# Reshaping a nanobody interface with a ChrR-like cupin

The target is a ChrR-like cupin domain-containing protein from Cyanophyceae, possibly shown here as just one of its domains.

Target sequence: MIYKDIFKQGYDYQALAWSPFREGVEIHKLYGADSGAEAALLKYEVGAKVPRHTHAGFEHIFILEGTQSDQNGTYEAGTLVINSPSTNHDVYSKDGCVVLIIWEKPVVMEN

Starting nanobody: QVQLVESGGGLVQPGGSLRLSCAASGFTFSEYLMSWVRQAPGEGFEWVSSISKRGRIYDGDSAKGRFTTSRDDAKNTLYLQMSNLQPEDTGVYYCATGAPTLGIGFLDSWGQGTQVTVSS

Structure prediction before any mutation:
């Protein structure tokens, strides 16, 4: 599977097939592995939030468009965020964003 | 306690209709994306449909043209109106918070299910 030019400015992420994931967050799945590893694109609506969750493995977040924030700061397009195992955060996107996300293992949601 | 309780299932002939309900309690229902998911005997789970807090509906392949998802936030209730039911629609229907696009392990909460059987 080849996604040509996906990191280029002006790429049309809206033309991809989007499915629901959480309130205000849509997903375009890339792959899933038997190990539990997953990769996807996530699209956040303006003001969307993901509740606090704990990382069971490494999580890589590549900000492709817009901004995403957590308790450690605000990240603009071109930023790579790496979340180590046993860390947690909640996520917010004031103006919306598109990210490439790679999980070694599924996260554990906190209630 | 988060609780989701499905009802309205039953036995119906091919071409028939059913309306499923899901009564929600223990959380702010109006703030969540809600989903219907089903499981046929001996099969994996299949996403049926989702509805956002603002009423945007996402339909899976099985729902398109036949099933209508709605919500009544005043009653904390999610609905699935099913029409033109066929034997392949037989299964247990669950309501859930979140969507199972990466699998049911990514759902926050889900109910015990209600049985739908389509048979002549």

Numbering runs sequentially along each chain, without an antibody scheme. The site on the target includes strand residues S19 to R22, E26, I27, K29, E38 and W103, together with loop residues such as E23, P106, V107 and M109. It offers both nonpolar surface and charged groups.

Every structure and outcome here is a computed prediction, untested by experiment. Each variant is made from the template, meaning the best design so far, and is compared with it. Replacements always refer to the binder.

## The target's edge from P20 to E26

The Y58H variant is set against the template, and its predicted binding is far inferior. In CDR2, Y58 lies against the target's P20 and E26 and hydrogen bonds to E26. The histidine variant has no reliable pose, but a plausible reading is that its smaller, more polar ring cannot cover the same surface.

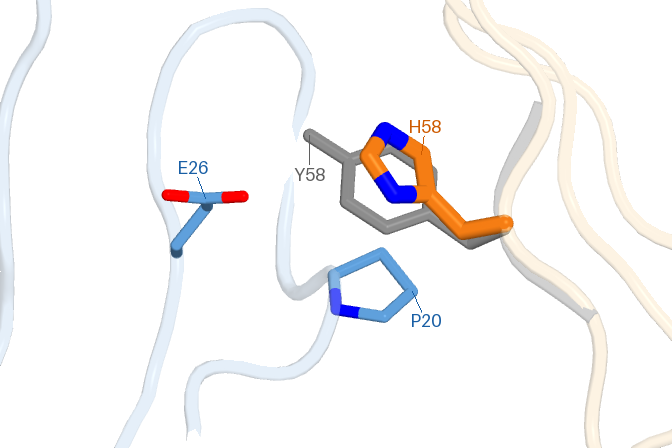
Y58H on the template's pose near target P20 and E26, with the old side chain gray, the new one orange and target residues blue. Dashes in these pictures mark polar contacts in a single prediction; the description keeps to bonds found in a majority of the models.

The L33F variant looks like a much worse binder in the model. L33, in CDR1, touches the target's R22 and E23 and makes a backbone hydrogen bond to E23. The variant cannot be placed with confidence. Phenylalanine is also hydrophobic, so its bulk or shape is the likelier problem.

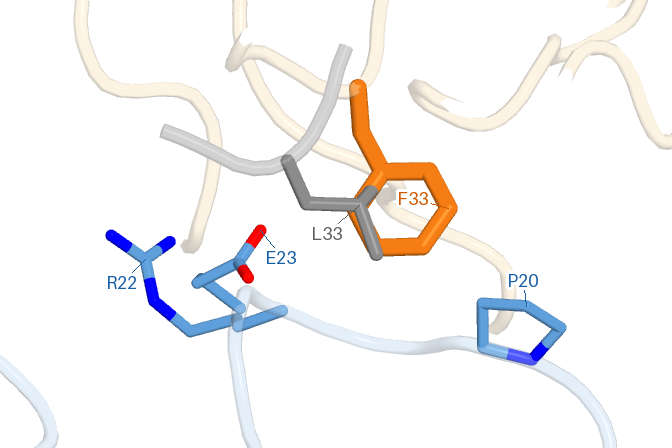
L33F beside target P20, R22 and E23.

## CDR3 and the surface around the target's F21

What G105H does to predicted binding is essentially nothing. The CDR3 glycine has no stable contact, whereas histidine reaches the target's P106. Meanwhile the binder's L102 loses touch with target F21, which may offset the gain. The template is unchanged.

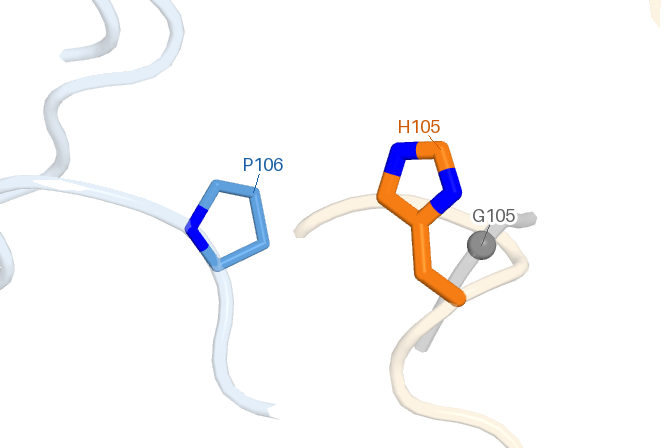
G105H next to target P106.

With K53R+R56N+L102Q+D108W, predicted binding deteriorates sharply, and no dependable pose emerges. In the template, CDR2's K53 contacts target E23, R56 forms a salt bridge with target E26, and CDR3's D108 forms another with target R22. L102 rests on the target's F21, I27, K29 and W103. The variant removes both charge pairs and makes a hydrophobic contact residue polar, so no single replacement can be blamed.

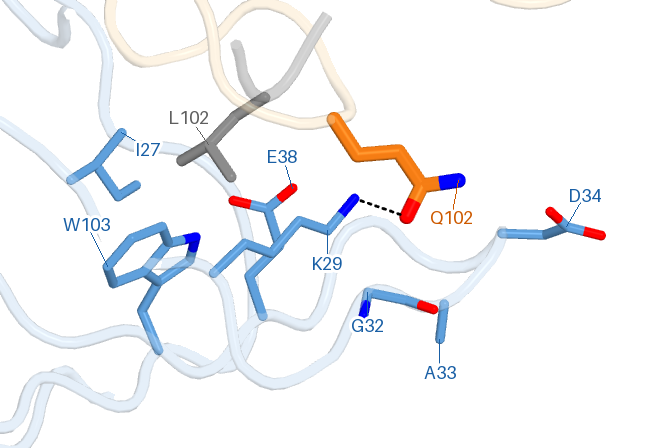
L102Q among target residues including I27, K29, E38 and W103.

Given R54Y+L102Y, the model expects about the same binding. Position 54 in CDR2 stays peripheral, grazing target E23 instead of E45. Y102 gives up the leucine's contacts and settles against target E38, while the binder's T101 gains packing on target F21 and a hydrogen bond to E38. The loop seems to compensate, but neither replacement is kept.

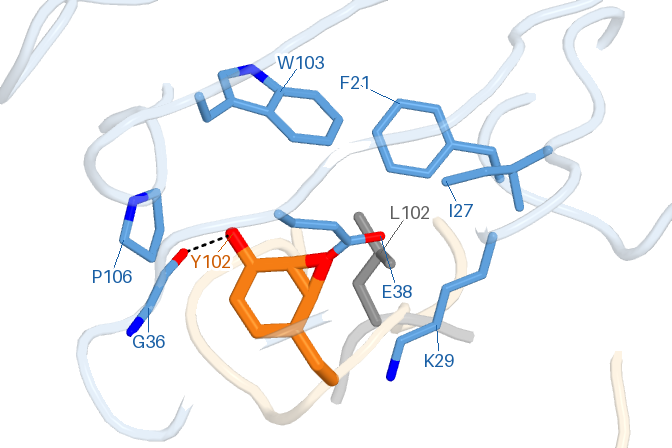
L102Y among target residues including F21, I27, K29, E38 and W103.

For this binder, G105H+F106W is predicted to help binding, and it becomes the template. H105 again meets the target's P106. The binder's F106 touches target F21 and P106, and tryptophan extends that coverage to W103 and V107. Since G105H alone is neutral, the larger ring on this nonpolar patch is the likely source of the gain, though it may depend on the histidine beside it.

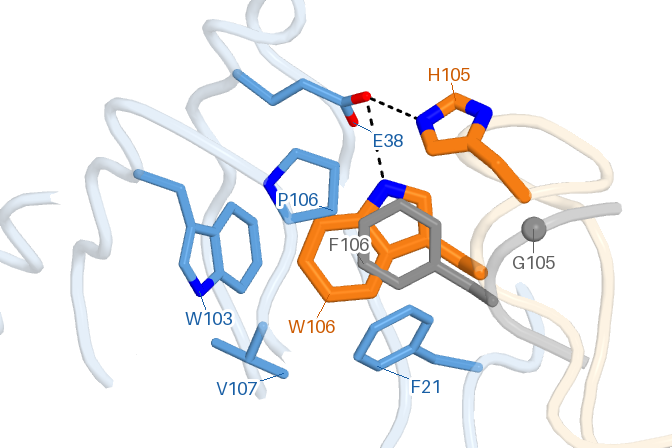
F106W and G105H with target F21, E38, W103, P106 and V107.

## CDR1 and CDR2 facing the target's P20 and E23

Set against this template, L33I+S52K has far inferior predicted binding. L33 now touches target P20 as well as R22 and E23, while S52 in CDR2 only brushes E23. Isoleucine branches closer to the backbone than leucine, and lysine is much longer than serine. Either could disturb the fit, and there is no trustworthy pose to tell them apart.

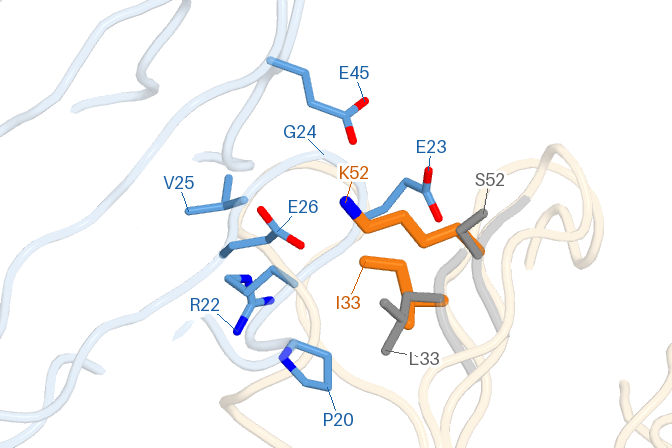
L33I and S52K on the template's pose near target P20, R22, E23 and E26.

The S50Y variant looks like a far weaker binder in the prediction, with no settled pose. The small S50 of CDR2 already sits against the target's P20, so there is probably no room for a tyrosine ring.

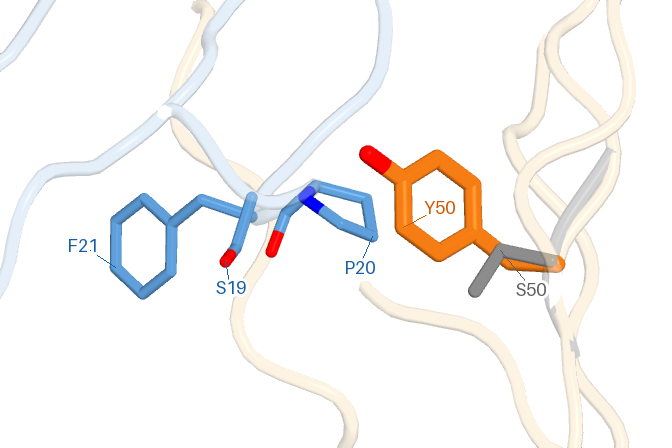
S50Y on the template's pose beside target S19, P20 and F21.

Y32S does essentially nothing to computed binding. Tyrosine and serine at this CDR1 position both make only glancing contact with target E23, suggesting that the ring contributes little. The template keeps Y32.

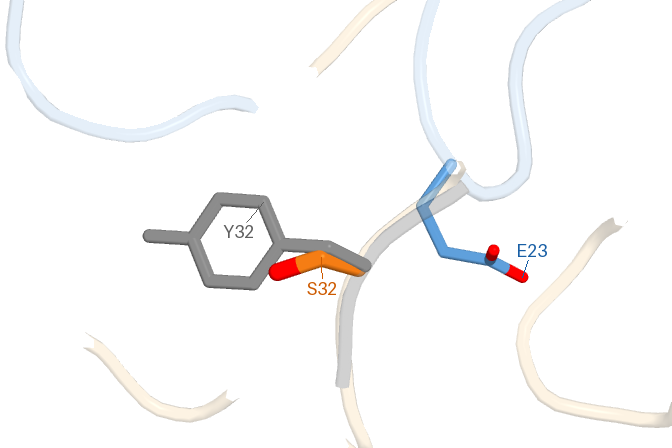
Y32S near target E23.

With Y32F+S52Q+R56G+D108V, predicted binding deteriorates greatly and the pose is uncertain. The binder's Y32 and S52 are marginal contacts of target E23, but R56 and D108 supply the salt bridges to target E26 and R22. As in the earlier variant that replaces both, losing the charge pairs is a plausible cause, though it is not isolated.

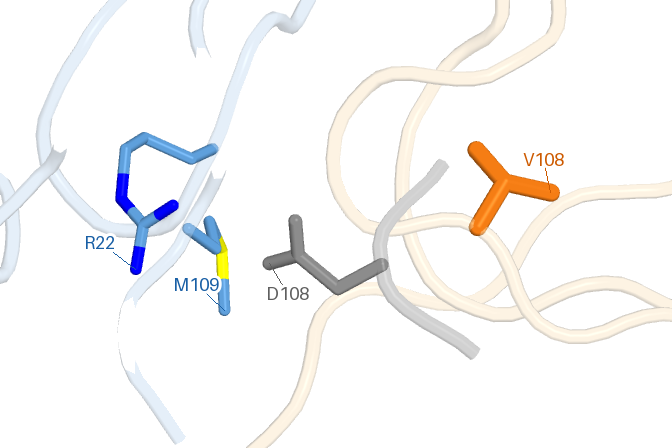
D108V beside target R22 and M109.

## CDR2 and CDR3 around the target's P20 and I27

Given I57T+G98A+T101G+W106F, the model expects greatly diminished binding and finds no convincing pose. The binder's I57 has no lasting contact, and G98 just skims target F21. T101 hydrogen bonds to the backbone of target P20 and leans on I27, using a side chain that glycine lacks. W106F also shrinks the ring over the nonpolar patch. These effects cannot be separated.

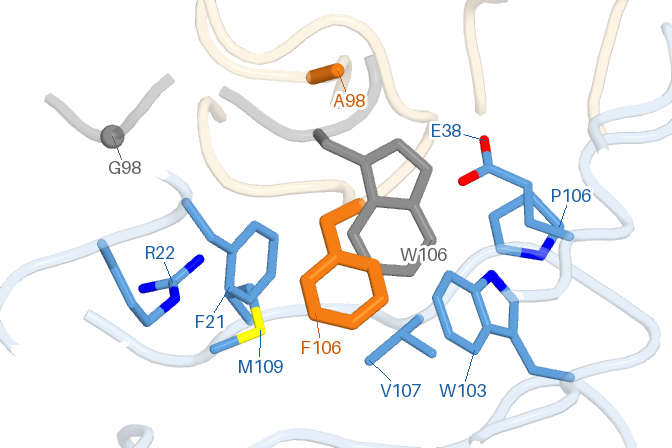
W106F and G98A with target residues including F21, W103, P106 and V107.

Y32S+Y58W+T101I+I104P helps predicted binding, and all four replacements enter the template. S32 remains marginal, and position 104 makes no stable contact as either residue. W58 still covers target P20 and E26, though without tyrosine's hydrogen bond in this model. I101 trades threonine's hydrogen bond for packing on target S19 and keeps I27.

Larger nonpolar side chains may suit this surface, and proline may stiffen CDR3. Only Y32S has been tried alone, with no clear effect, so the credit stays with the combination.

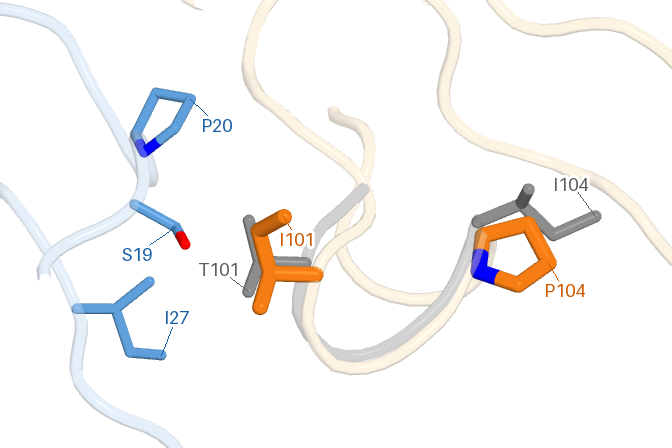
T101I and I104P near target S19, P20 and I27.

## CDR1 against the target's R22 and E23

When L33D is set against the template, its predicted binding is far inferior, with no reliable pose. Leucine lies across target P20, R22 and E23. Aspartate might seem a partner for R22, but it also removes nonpolar surface and puts a negative charge near E23.

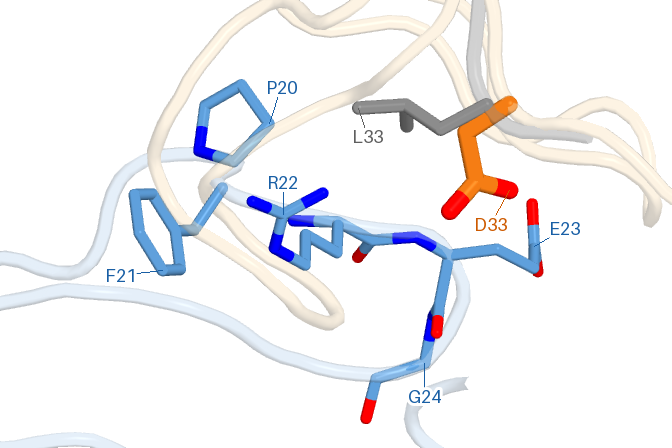
L33D on the template's pose along target P20 to G24.

The L33N variant also looks like a much worse binder to the model, which cannot place it confidently. Asparagine is neutral, so charge repulsion alone does not explain this position. Together with the phenylalanine result, this suggests a need for both leucine's hydrophobicity and its shape.

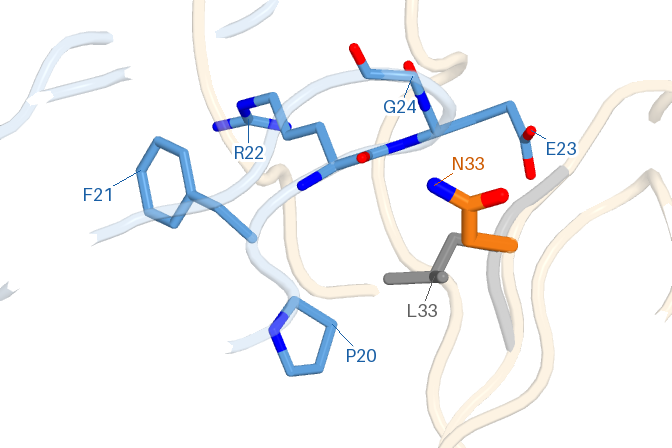
L33N on the template's pose along target P20 to G24.

What L33I+S52V+R56L+L102Q does to predicted binding is reduce it severely. It changes the branching at binder position 33, enlarges S52 beside target E23, and removes the salt bridge to target E26. It also puts a polar amide where L102 meets the target's I27, K29 and W103. With no clear pose, each remains a possible cause.

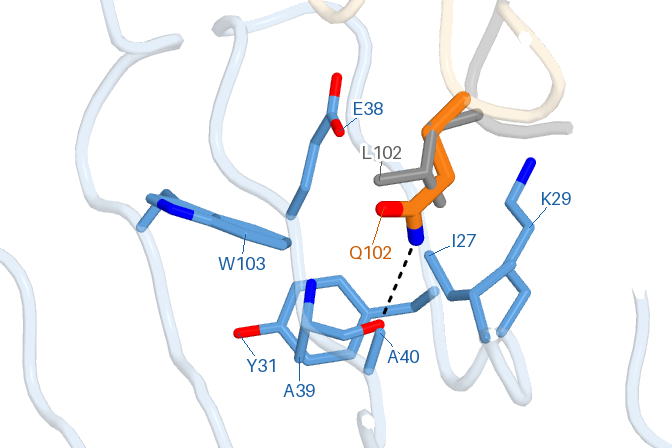
L102Q with target residues including I27, K29, E38 and W103.

With L33F+I101K, computed binding deteriorates markedly. F33 still touches target P20, R22 and E23 but loses the backbone hydrogen bond to E23. K101 keeps target S19 and lets go of I27. Elsewhere, the binder's A99 loses its contact with target P20 and its backbone hydrogen bond with F21, and H105 loses a hydrogen bond to target E38.

A bulkier ring may be pushing the partners out of register. Because L33F is damaging alone on an earlier template, the lysine's share is unknown.

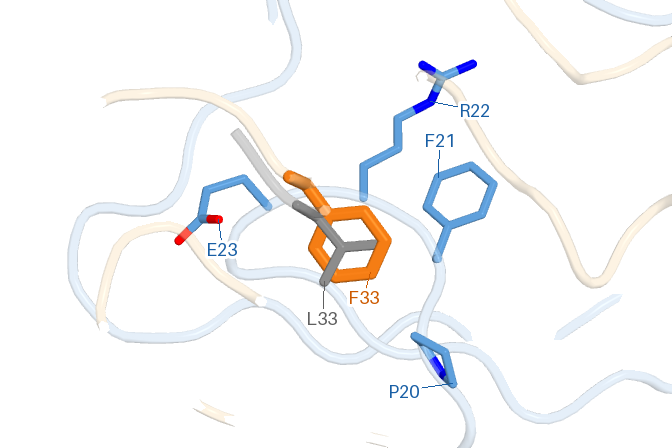
L33F against target P20, F21, R22 and E23.

## CDR3 along the target's S19 to R22

Given I101M, the model expects essentially unaltered binding. Methionine keeps isoleucine's contacts with target S19 and I27 and adds P20. Either hydrophobic side chain appears to serve, and the extra contact brings no evident benefit. The template retains I101.

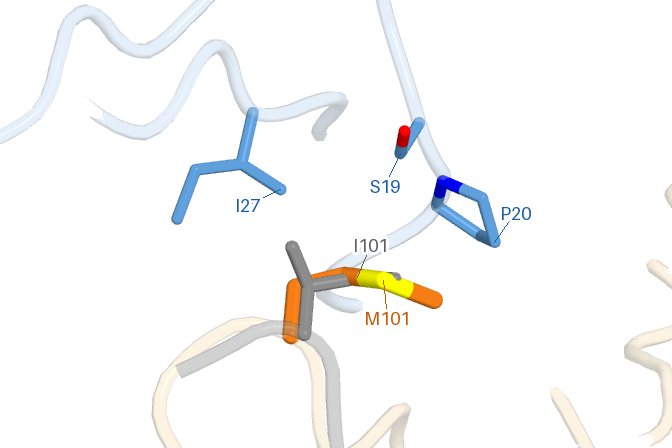
I101M beside target S19, P20 and I27.

For this binder, A99P is predicted to help binding, and it is carried forward. Alanine touches target P20 and F21 and shares a backbone hydrogen bond with F21. Proline gives up that bond and rests on F21 and R22, while the binder's P100 comes into contact with target P20 and F21. L102 loses target W103, and H105 loses target E38 and P106.

Consecutive prolines may hold CDR3 in a shape that fits this strand, outweighing the lost contacts. The contacts alone do not establish why the balance is favorable.

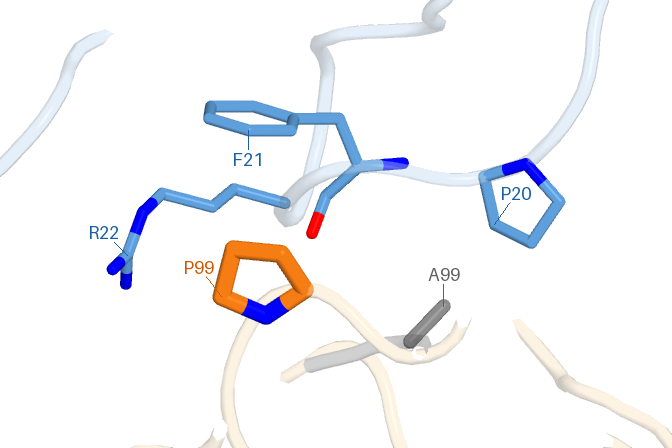
A99P against target P20, F21 and R22.

## The assembled interface

The best design carries Y32S+Y58W+A99P+T101I+I104P+G105H+F106W. Its interface is modelled with confidence, and its predicted binding is far better than that of the starting nanobody.

Final nanobody: QVQLVESGGGLVQPGGSLRLSCAASGFTFSESLMSWVRQAPGEGFEWVSSISKRGRIWDGDSAKGRFTTSRDDAKNTLYLQMSNLQPEDTGVYYCATGPPILGPHWLDSWGQGTQVTVSS

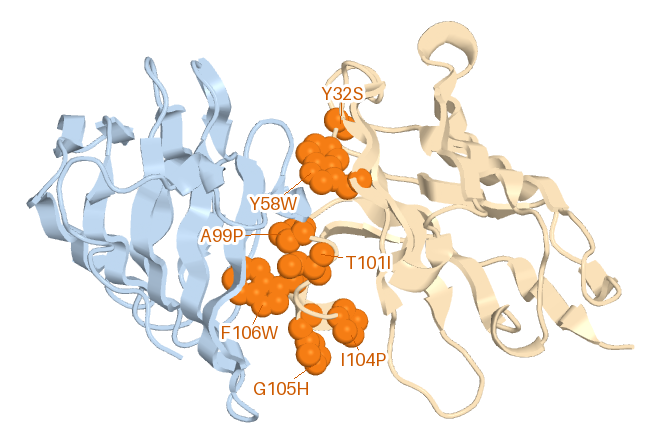
The whole final complex, with the target pale blue, the binder pale orange and side chains that differ from the start as orange spheres.

## What this target wants from a binder

The predictions favor close, largely nonpolar coverage of the target's P20 and F21. Around P20, that means the binder's framework W47, a small residue at 50 and a large aromatic at 58, where tryptophan also hydrogen bonds to target E26 in the final model. Over F21, they favor prolines at binder positions 99 and 100, and tryptophan at 106 reaching toward target W103 and P106.

Hydrophobic side chains at binder positions 101 and 102 cover the target's I27. Isoleucine and methionine are comparable at 101, and leucine stays at 102, although tyrosine is tolerated in one combination.

Leucine is the clear preference at binder position 33, where it meets target P20, R22 and E23. Nearby, the binder's K53 contacts target E23, R56 pairs with target E26 and D108 with target R22. These are worth preserving, although they are only ever replaced alongside other residues.

The predictions argue against polar or aromatic residues at binder position 33, a bulky ring at 50, histidine at 58, and combinations that remove the salt bridges. They are largely indifferent to serine at 32 or histidine at 105 alone, and favor a good fit on the central surface over simply adding contacts.